# Side-chain edits to a minibinder against a MarR family protein

A tryptophan, the only one in the target sequence, marked one end of the binding site on this MarR family protein. From there the site ran across a helical patch of aliphatic side chains and methionine, bordered by charged residues. The binder was an 88-residue minibinder. All structures and binding outcomes described here came from computational prediction, and none was measured.

Target sequence: MSNKNKAVSVAALRRHAPEELITFRVSVLSQLLARVVESSVSQELGLSSRQWRLLVILNRLGPSTSGQVAAATHLDHSQVSRASYELTEKGLIAMATDSGDRRRQLLSATEAGIALLRQGIVGSMARQDRLRSTLSDADYEAFGRVLAVLSDEAHAMLEEGRKPK

Starting binder: DELAIMIKVAIYYAIYGIHRAKTPEERREFERMKARFSEAAARIREVGEAGVSPAERRAMEALLEEWRASLREHGISEKEFLSRFLLS

This is the structural model for those sequences.
């Protein structure tokens, strides 16, 4: 009689494991790519992930209150306050009184902030070019088809979970 | 020069459209868009931004307006696309 038959071993799981999980593999790659972006932004632009996210989203929104920025970035008020202060110290954003309501303070990207966003476009293109260069045209096309199929199915699954009435 | 940068960004939008196209017609439209933007980018590499004639610049700006119209047709603003691009 084997005492090892009473416990699940890693070796036994590996011998009988099904195909590798789609969701797990996508999640791992997504996290790796997010780390690549964070590292590239830090090294090339000198910004933390929060600072970069705030600057990018503020440029999308236009002049905005810290509350509007918090909602759009999914950062809490203390995180927005710290990142805003740091970006202001770097001259990448500015705060100004709203001309339509002088009690409101609006954050906006400065010319230097916009110039850094332009540098960010170059960095994004370089990352895409590097990833693309590892794939044949056939593999790249297949990747696009697979992403589309899985995305459509995921939307359908979400709609099933949202069935009202 | 923002023209050169935006032409390169528009190439990535066209590639995105090619892989998600649901009909052969959509795929051909995005492939044509990719080809036209790639030709514009190659021209700028060849002569430099200062070497692009006013007529060529107007043609490239018109091409970017086609890209913006395509974004609108797909329910995406230019700034929304750029923010997704910048974060990836």
């Amino acid at each position: 009689m084997s005492n090892k038959n009473k416990a699940v071993s890693v070796a036994a799981l590996r011998r009988h494991a099904p195909e590798e999980l789609i969701t797990f593999r996508v999640s791992v790659l997504s996290q790796l790519l997010a780390r690549v972006v964070e590292s590239s932004v830090s090294q090339e632009l000198g910004l933390s992930s929060r600072q970069w996210r705030l600057l990018v989203i503020l440029n999308r929104l236009g002049p905005s209150t810290s509350g509007q920025v918090a909602a759009a970035t999914h950062l809490d008020h203390s995180q927005v306050s710290r990142a805003s202060y740091e970006l202001t110290e770097k001259g990448l954003i500015a705060m100004a009184t709203d001309s339509g309501d002088r009690r409101r303070q609006l954050l906006s990207a400065t010319e230097a902030g916009i110039a850094l966003l332009r540098q960010g476009i170059v960095g994004s293109m370089a990352r895409q070019d590097r990833l693309r260069s590892t794939l044949s045209d056939a593999d790249y096309e297949a990747f696009g088809r697979v992403l589309a199929v899985l995305s459509d199915e995921a939307h359908a699954m979400l709609e099933e979970g949202r069935k009202p009435k | 020069d923002e023209l050169a940068i935006m032409i390169k960004v528009a190439i990535y939008y066209a590639i995105y459209g090619i892989h998600r196209a649901k009909t052969p017609e959509e795929r051909r439209e995005f492939e044509r868009m990719k080809a036209r933007f790639s030709e514009a980018a190659a021209r700028i590499r060849e002569v430099g931004e200062a070497g692009v004639s006013p007529a060529e610049r107007r043609a490239m700006e018109a091409l970017l307006e086609e890209w913006r119209a395509s974004l609108r047709e797909h329910g995406i603003s230019e700034k929304e696309f750029l923010s997704r691009f910048l974060l990836s």

At the start, binder helix 1 lay along target I121, M125 and Y140, while helix 4 met target W52, V56 and R60. Each step was made on the best design so far and compared with it. Edits were carried forward only where stated.

## Helix 4 and the middle of helix 1

The first step, S83G/L87I in helix 4, left predicted binding essentially unchanged. Binder S83 had rested against target R60, and L87 against R53 and V56. Glycine made no steady contact and isoleucine only grazed target V37, while helix 1 gained packing on target V122 and M125. The original contacts may have been dispensable, or offset by these gains.

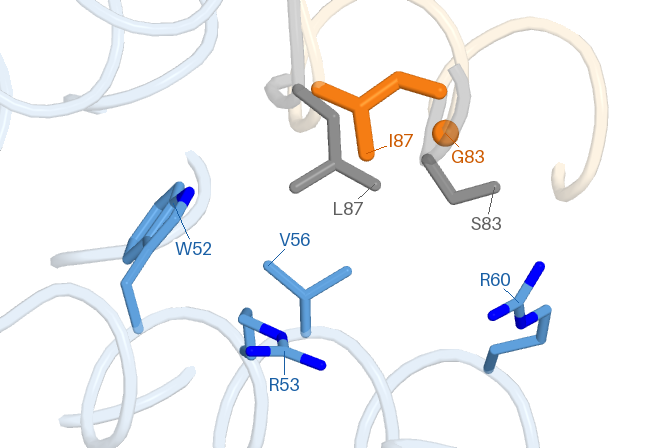
S83G/L87I near target W52, R53, V56 and R60, with old side chains in gray, new ones in orange and target residues in blue. The close-ups each come from a single predicted structure, whose polar contacts are dashed; the text follows the consensus of the predictions, so the two can differ.

V9R, in helix 1, was predicted to weaken binding. The valine had only brushed target I121 and M125. Arginine packed against M125, but the salt bridge from binder E2 to target R118 was lost, as were contacts of binder L86 and S88. A long, charged side chain probably suited this nonpolar patch poorly.

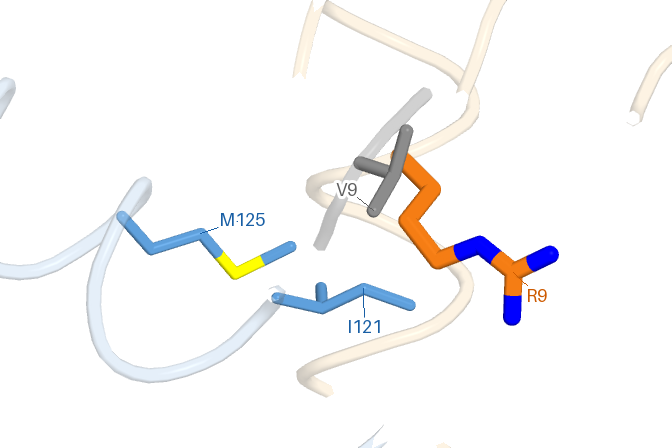
V9R beside target I121 and M125.

I15D, further along helix 1, was superior by the score and was carried forward. Isoleucine had packed against target Y140, whereas aspartate made only glancing contact with Y140 and R132. Binder I5, Y12 and H19 gained packing on target R118, D129 and Y140, respectively. The shorter side chain may have let the helix settle, with its negative charge suited to the nearby arginine.

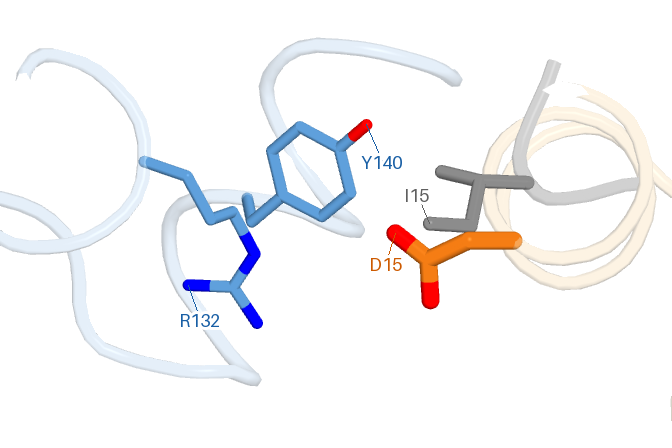
I15D with target R132 and Y140.

## The charged rim and the binder's termini

Predicted binding was weaker with S83W in helix 4. Serine had by now only slight contact with target V56 and R60, and tryptophan packed against R60. Binder K8 gained a salt bridge to target D129, but Y12 and H19 lost contacts. Since glycine had been tolerated here in a paired edit, the large ring may have shifted the binder.

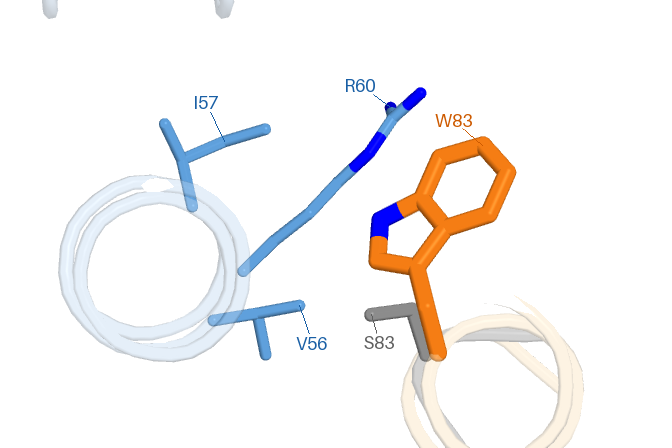
S83W near target V56, I57 and R60.

E2D, at the start of helix 1, made no appreciable difference to the score. Glutamate had only skimmed target R118 in the best design so far, while aspartate packed against it and formed a salt bridge. Binder I5 and Y12 lost some packing, which may have cancelled any benefit.

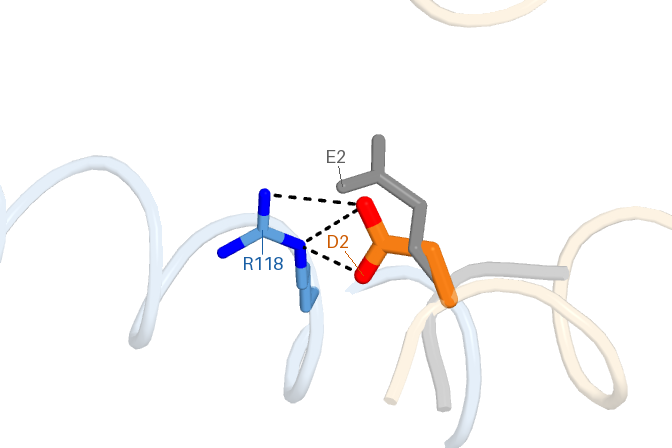
E2D facing target R118.

S88D, in the C-terminal loop, was computed to be unfavorable. Serine had made backbone hydrogen bonds with target S124 and R127, but aspartate lost these and merely grazed V37. Binder Y12 also lost its hydrogen bonds to target D129 and the M125 backbone. The carboxylate probably displaced the tail, with effects reaching helix 1.

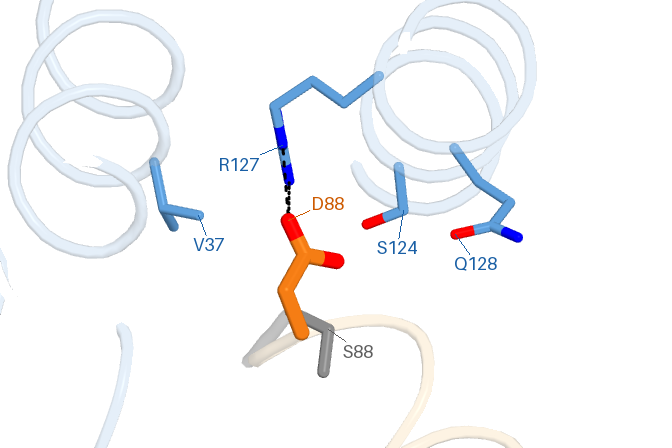
S88D among target V37, S124, R127 and Q128.

## The central patch and its border at R60

With F85V in helix 4, predicted binding was much stronger, and the edit was retained. Phenylalanine had packed against target I121, S124 and M125, whereas valine kept only the backbone hydrogen bond to S124. In helix 1, some contacts were lost, but I5 gained packing on target V122 and K8 formed a salt bridge with D129. The ring may have crowded a patch shared by both helices, so that a smaller side chain allowed a better overall fit.

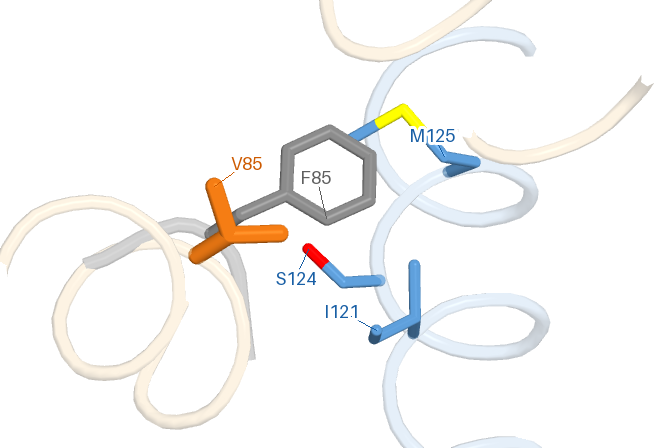
F85V against target I121, S124 and M125.

E80R, also in helix 4, scored about the same as the best design so far. Both glutamate and arginine packed against target R60, although the edit brought like charges together. Charge pairing here appeared to matter little, perhaps because long side chains can turn their charged tips toward solvent.

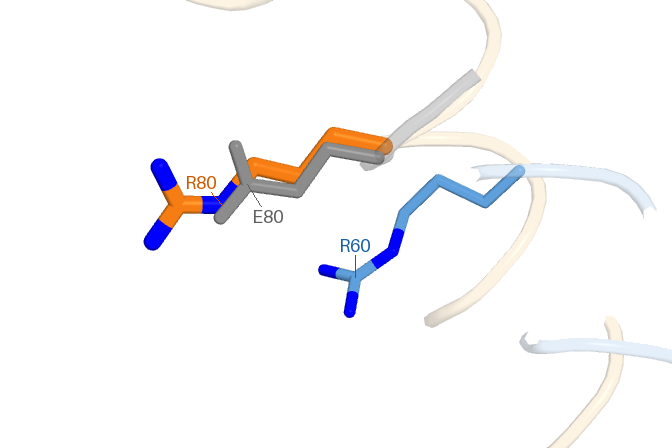
E80R next to target R60.

The helix 4 pair E80M/L82E was inferior by the score. Methionine largely gave up the packing on target R60. Leucine had lightly touched target I121, and glutamate did likewise while also grazing N59. Further away, binder H19 and R27 lost their polar contacts with target E141. Lost packing or a charge beside I121 could have been responsible, but the edits were not tested separately.

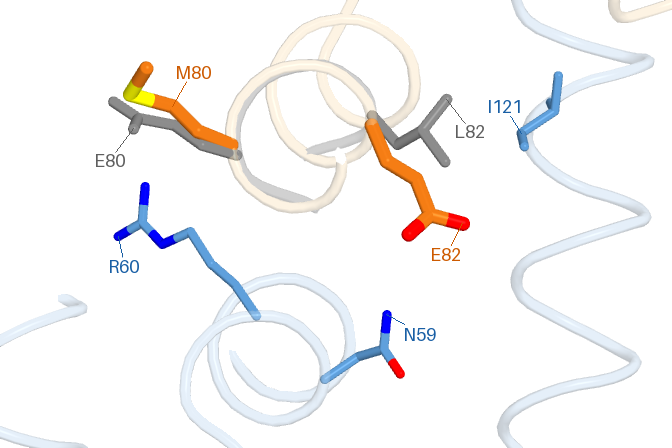
E80M/L82E near target N59, R60 and I121.

I5F/L86M, spanning helices 1 and 4, was predicted to weaken binding greatly. Phenylalanine kept contact with target I121 but exchanged V122 for M125. Binder L86 had nestled among target W52, V56, L117, G120 and I121. Methionine retained the backbone hydrogen bond to W52 and added one to S124, but packed only against V56 and I121. Branched leucine probably filled this pocket better, although the bulkier residue at position 5 may also have contributed.

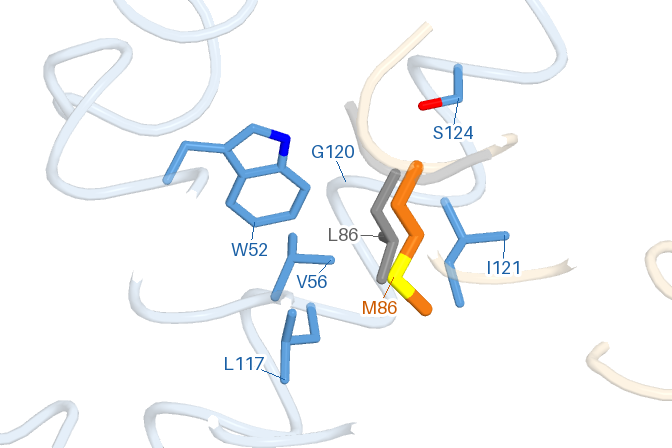
L86M, from the I5F/L86M pair, among target W52, V56, L117, G120, I121 and S124.

K8E/V85A, in the same two helices, was computed to be strongly unfavorable. Lysine had packed against target M125 and formed a salt bridge with D129, whereas glutamate scarcely reached M125. Alanine kept the backbone hydrogen bond to target S124. Binder Y12 and D15 lost hydrogen bonds to target D129 and Y140. Repulsion from D129 was a plausible cause, though alanine may also have been too small.

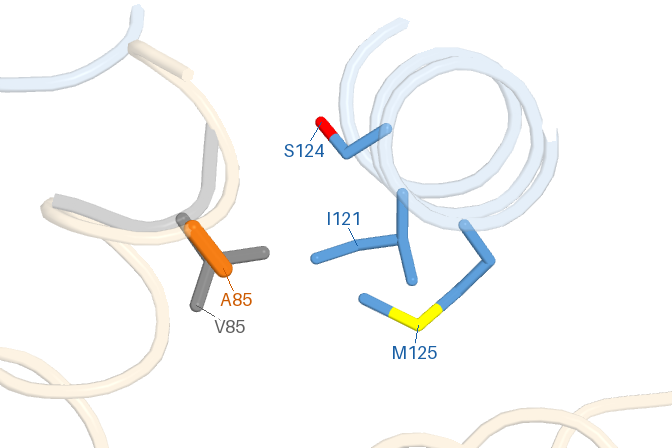
V85A, from the K8E/V85A pair, with target I121, S124 and M125.

## Along helix 1 and the neighboring helices

H19G, late in helix 1, gave weaker predicted binding. Histidine had packed against target G144 and hydrogen-bonded to the E141 backbone. Glycine only skimmed R145, and binder D15 lost its hydrogen bond to target Y140. The ring probably filled space left open by the target's glycine, and its replacement may also have loosened the helix.

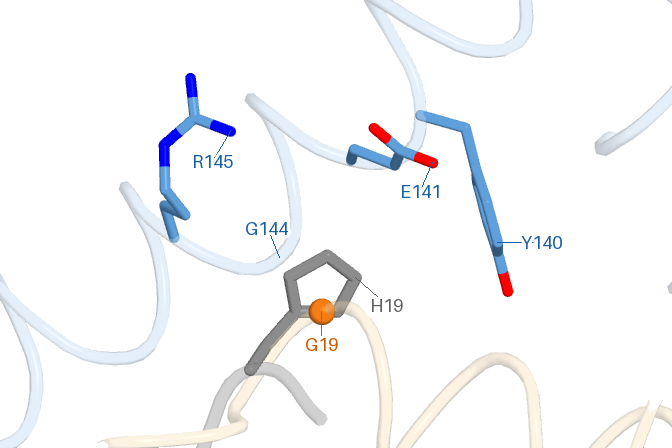
H19G near target Y140, E141, G144 and R145.

At the next position, R20E had little effect on predicted binding. Arginine had formed a salt bridge with target D152, packed against A148 and hydrogen-bonded to its backbone. Glutamate kept only the packing and placed a like charge near D152, while binder H19 and R27 lost polar contacts with target E141. These changes did not explain the steady score, unless such peripheral bonds contributed little.

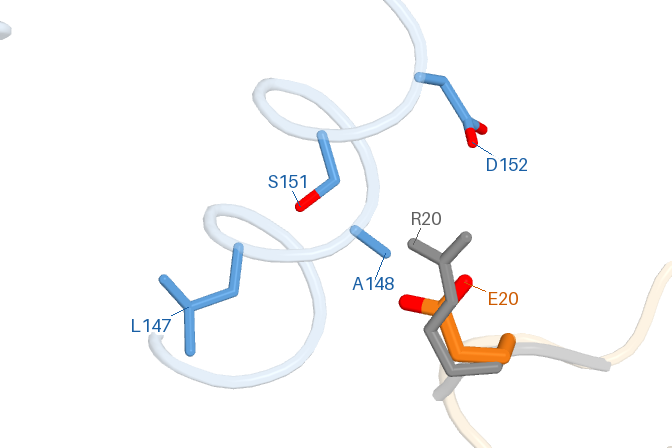
R20E beside target L147, A148, S151 and D152.

K8N/L87K, in helices 1 and 4, was far inferior by the score. Binder K8 had paired with target D129, and L87 had packed against V56. The variant could not be placed reliably on the target, so its contacts were unknown. Losing the salt bridge, putting a charge against a nonpolar surface, or both, may have been responsible.

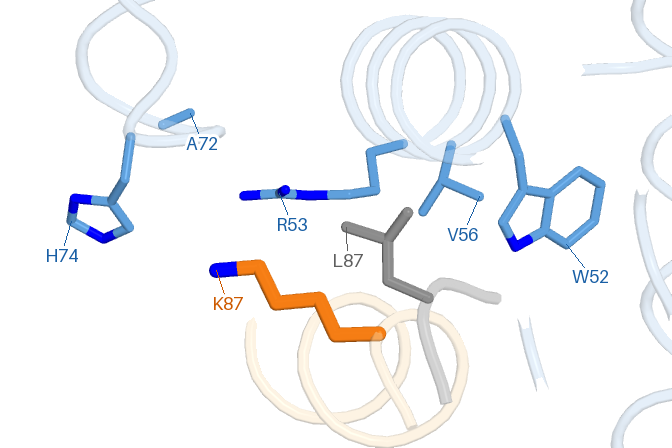
L87K, from the K8N/L87K pair, drawn with target W52, R53, V56, A72 and H74.

Predicted binding held roughly level with R20K in helix 1. Lysine preserved the packing on target A148 and the salt bridge to D152, but not the backbone hydrogen bond. Together with R20E, this suggested that a long side chain of either charge was acceptable.

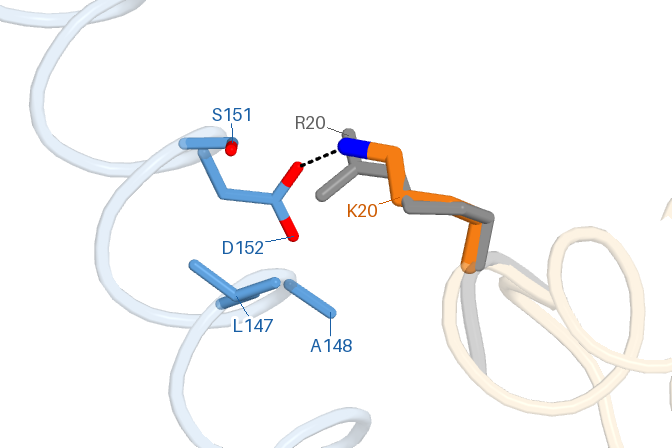
R20K beside target L147, A148, S151 and D152.

G17R/E73K, in helices 1 and 3, was predicted to strengthen binding and was kept. Neither position had steady contact with the target before or after. Binder H19 gained packing on target Y140, while H19 and R20 lost hydrogen bonds to the target backbone. The contacts offered no clear explanation. Replacing a helical glycine may have steadied the fold, or the added positive charge may have helped, but neither edit was isolated.

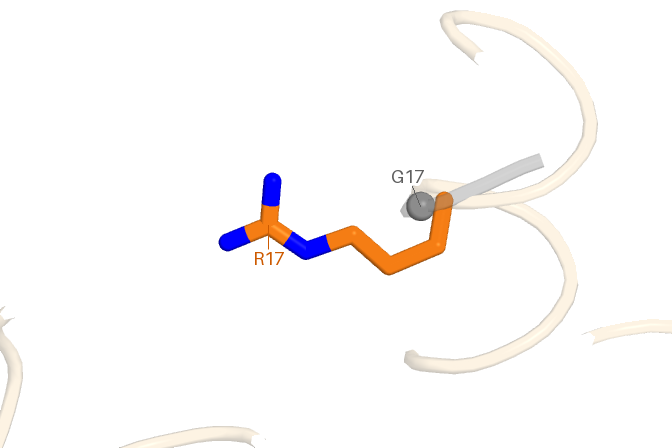
G17R, from the G17R/E73K pair, with no target residue close enough to be drawn.

## The complete interface

The best design overall carried I15D/G17R/E73K/F85V. It was far superior to the starting binder by the score, and its interface was predicted with confidence.

Final binder: DELAIMIKVAIYYADYRIHRAKTPEERREFERMKARFSEAAARIREVGEAGVSPAERRAMEALLEEWRASLRKHGISEKEFLSRVLLS

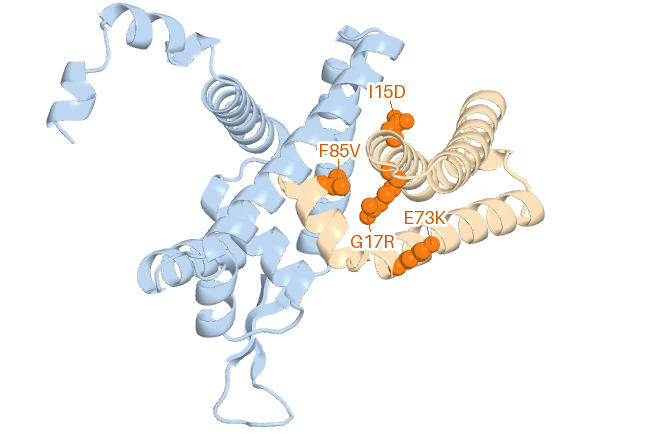
The final complex, with the target in pale blue, the binder in pale orange and side chains that differ from the start as orange spheres.

The predictions favored moderately sized nonpolar side chains at the center: binder L86 in the pocket beside target W52, L87 against V56, I5 and V9 on the I121/V122/M125 patch, and valine over phenylalanine at position 85. Around these, the favored design placed K8 and Y12 against target D129, D15 and H19 against Y140, and S88 at the tail, with a backbone hydrogen bond to R127. The support for I5, K8, L86 and L87 came from paired edits, and Y12 was never varied.

Charge reversal was tolerated at binder positions 20 and 80, and an added salt bridge at position 2 brought no predicted gain. The predictions disfavored arginine at position 9, bulk at 83, aspartate at 88, glycine at 19, and the paired edits that removed the positive charge at 8. Overall, they favored side chains that let helices 1 and 4 fit the target together, even where an individual residue made less contact.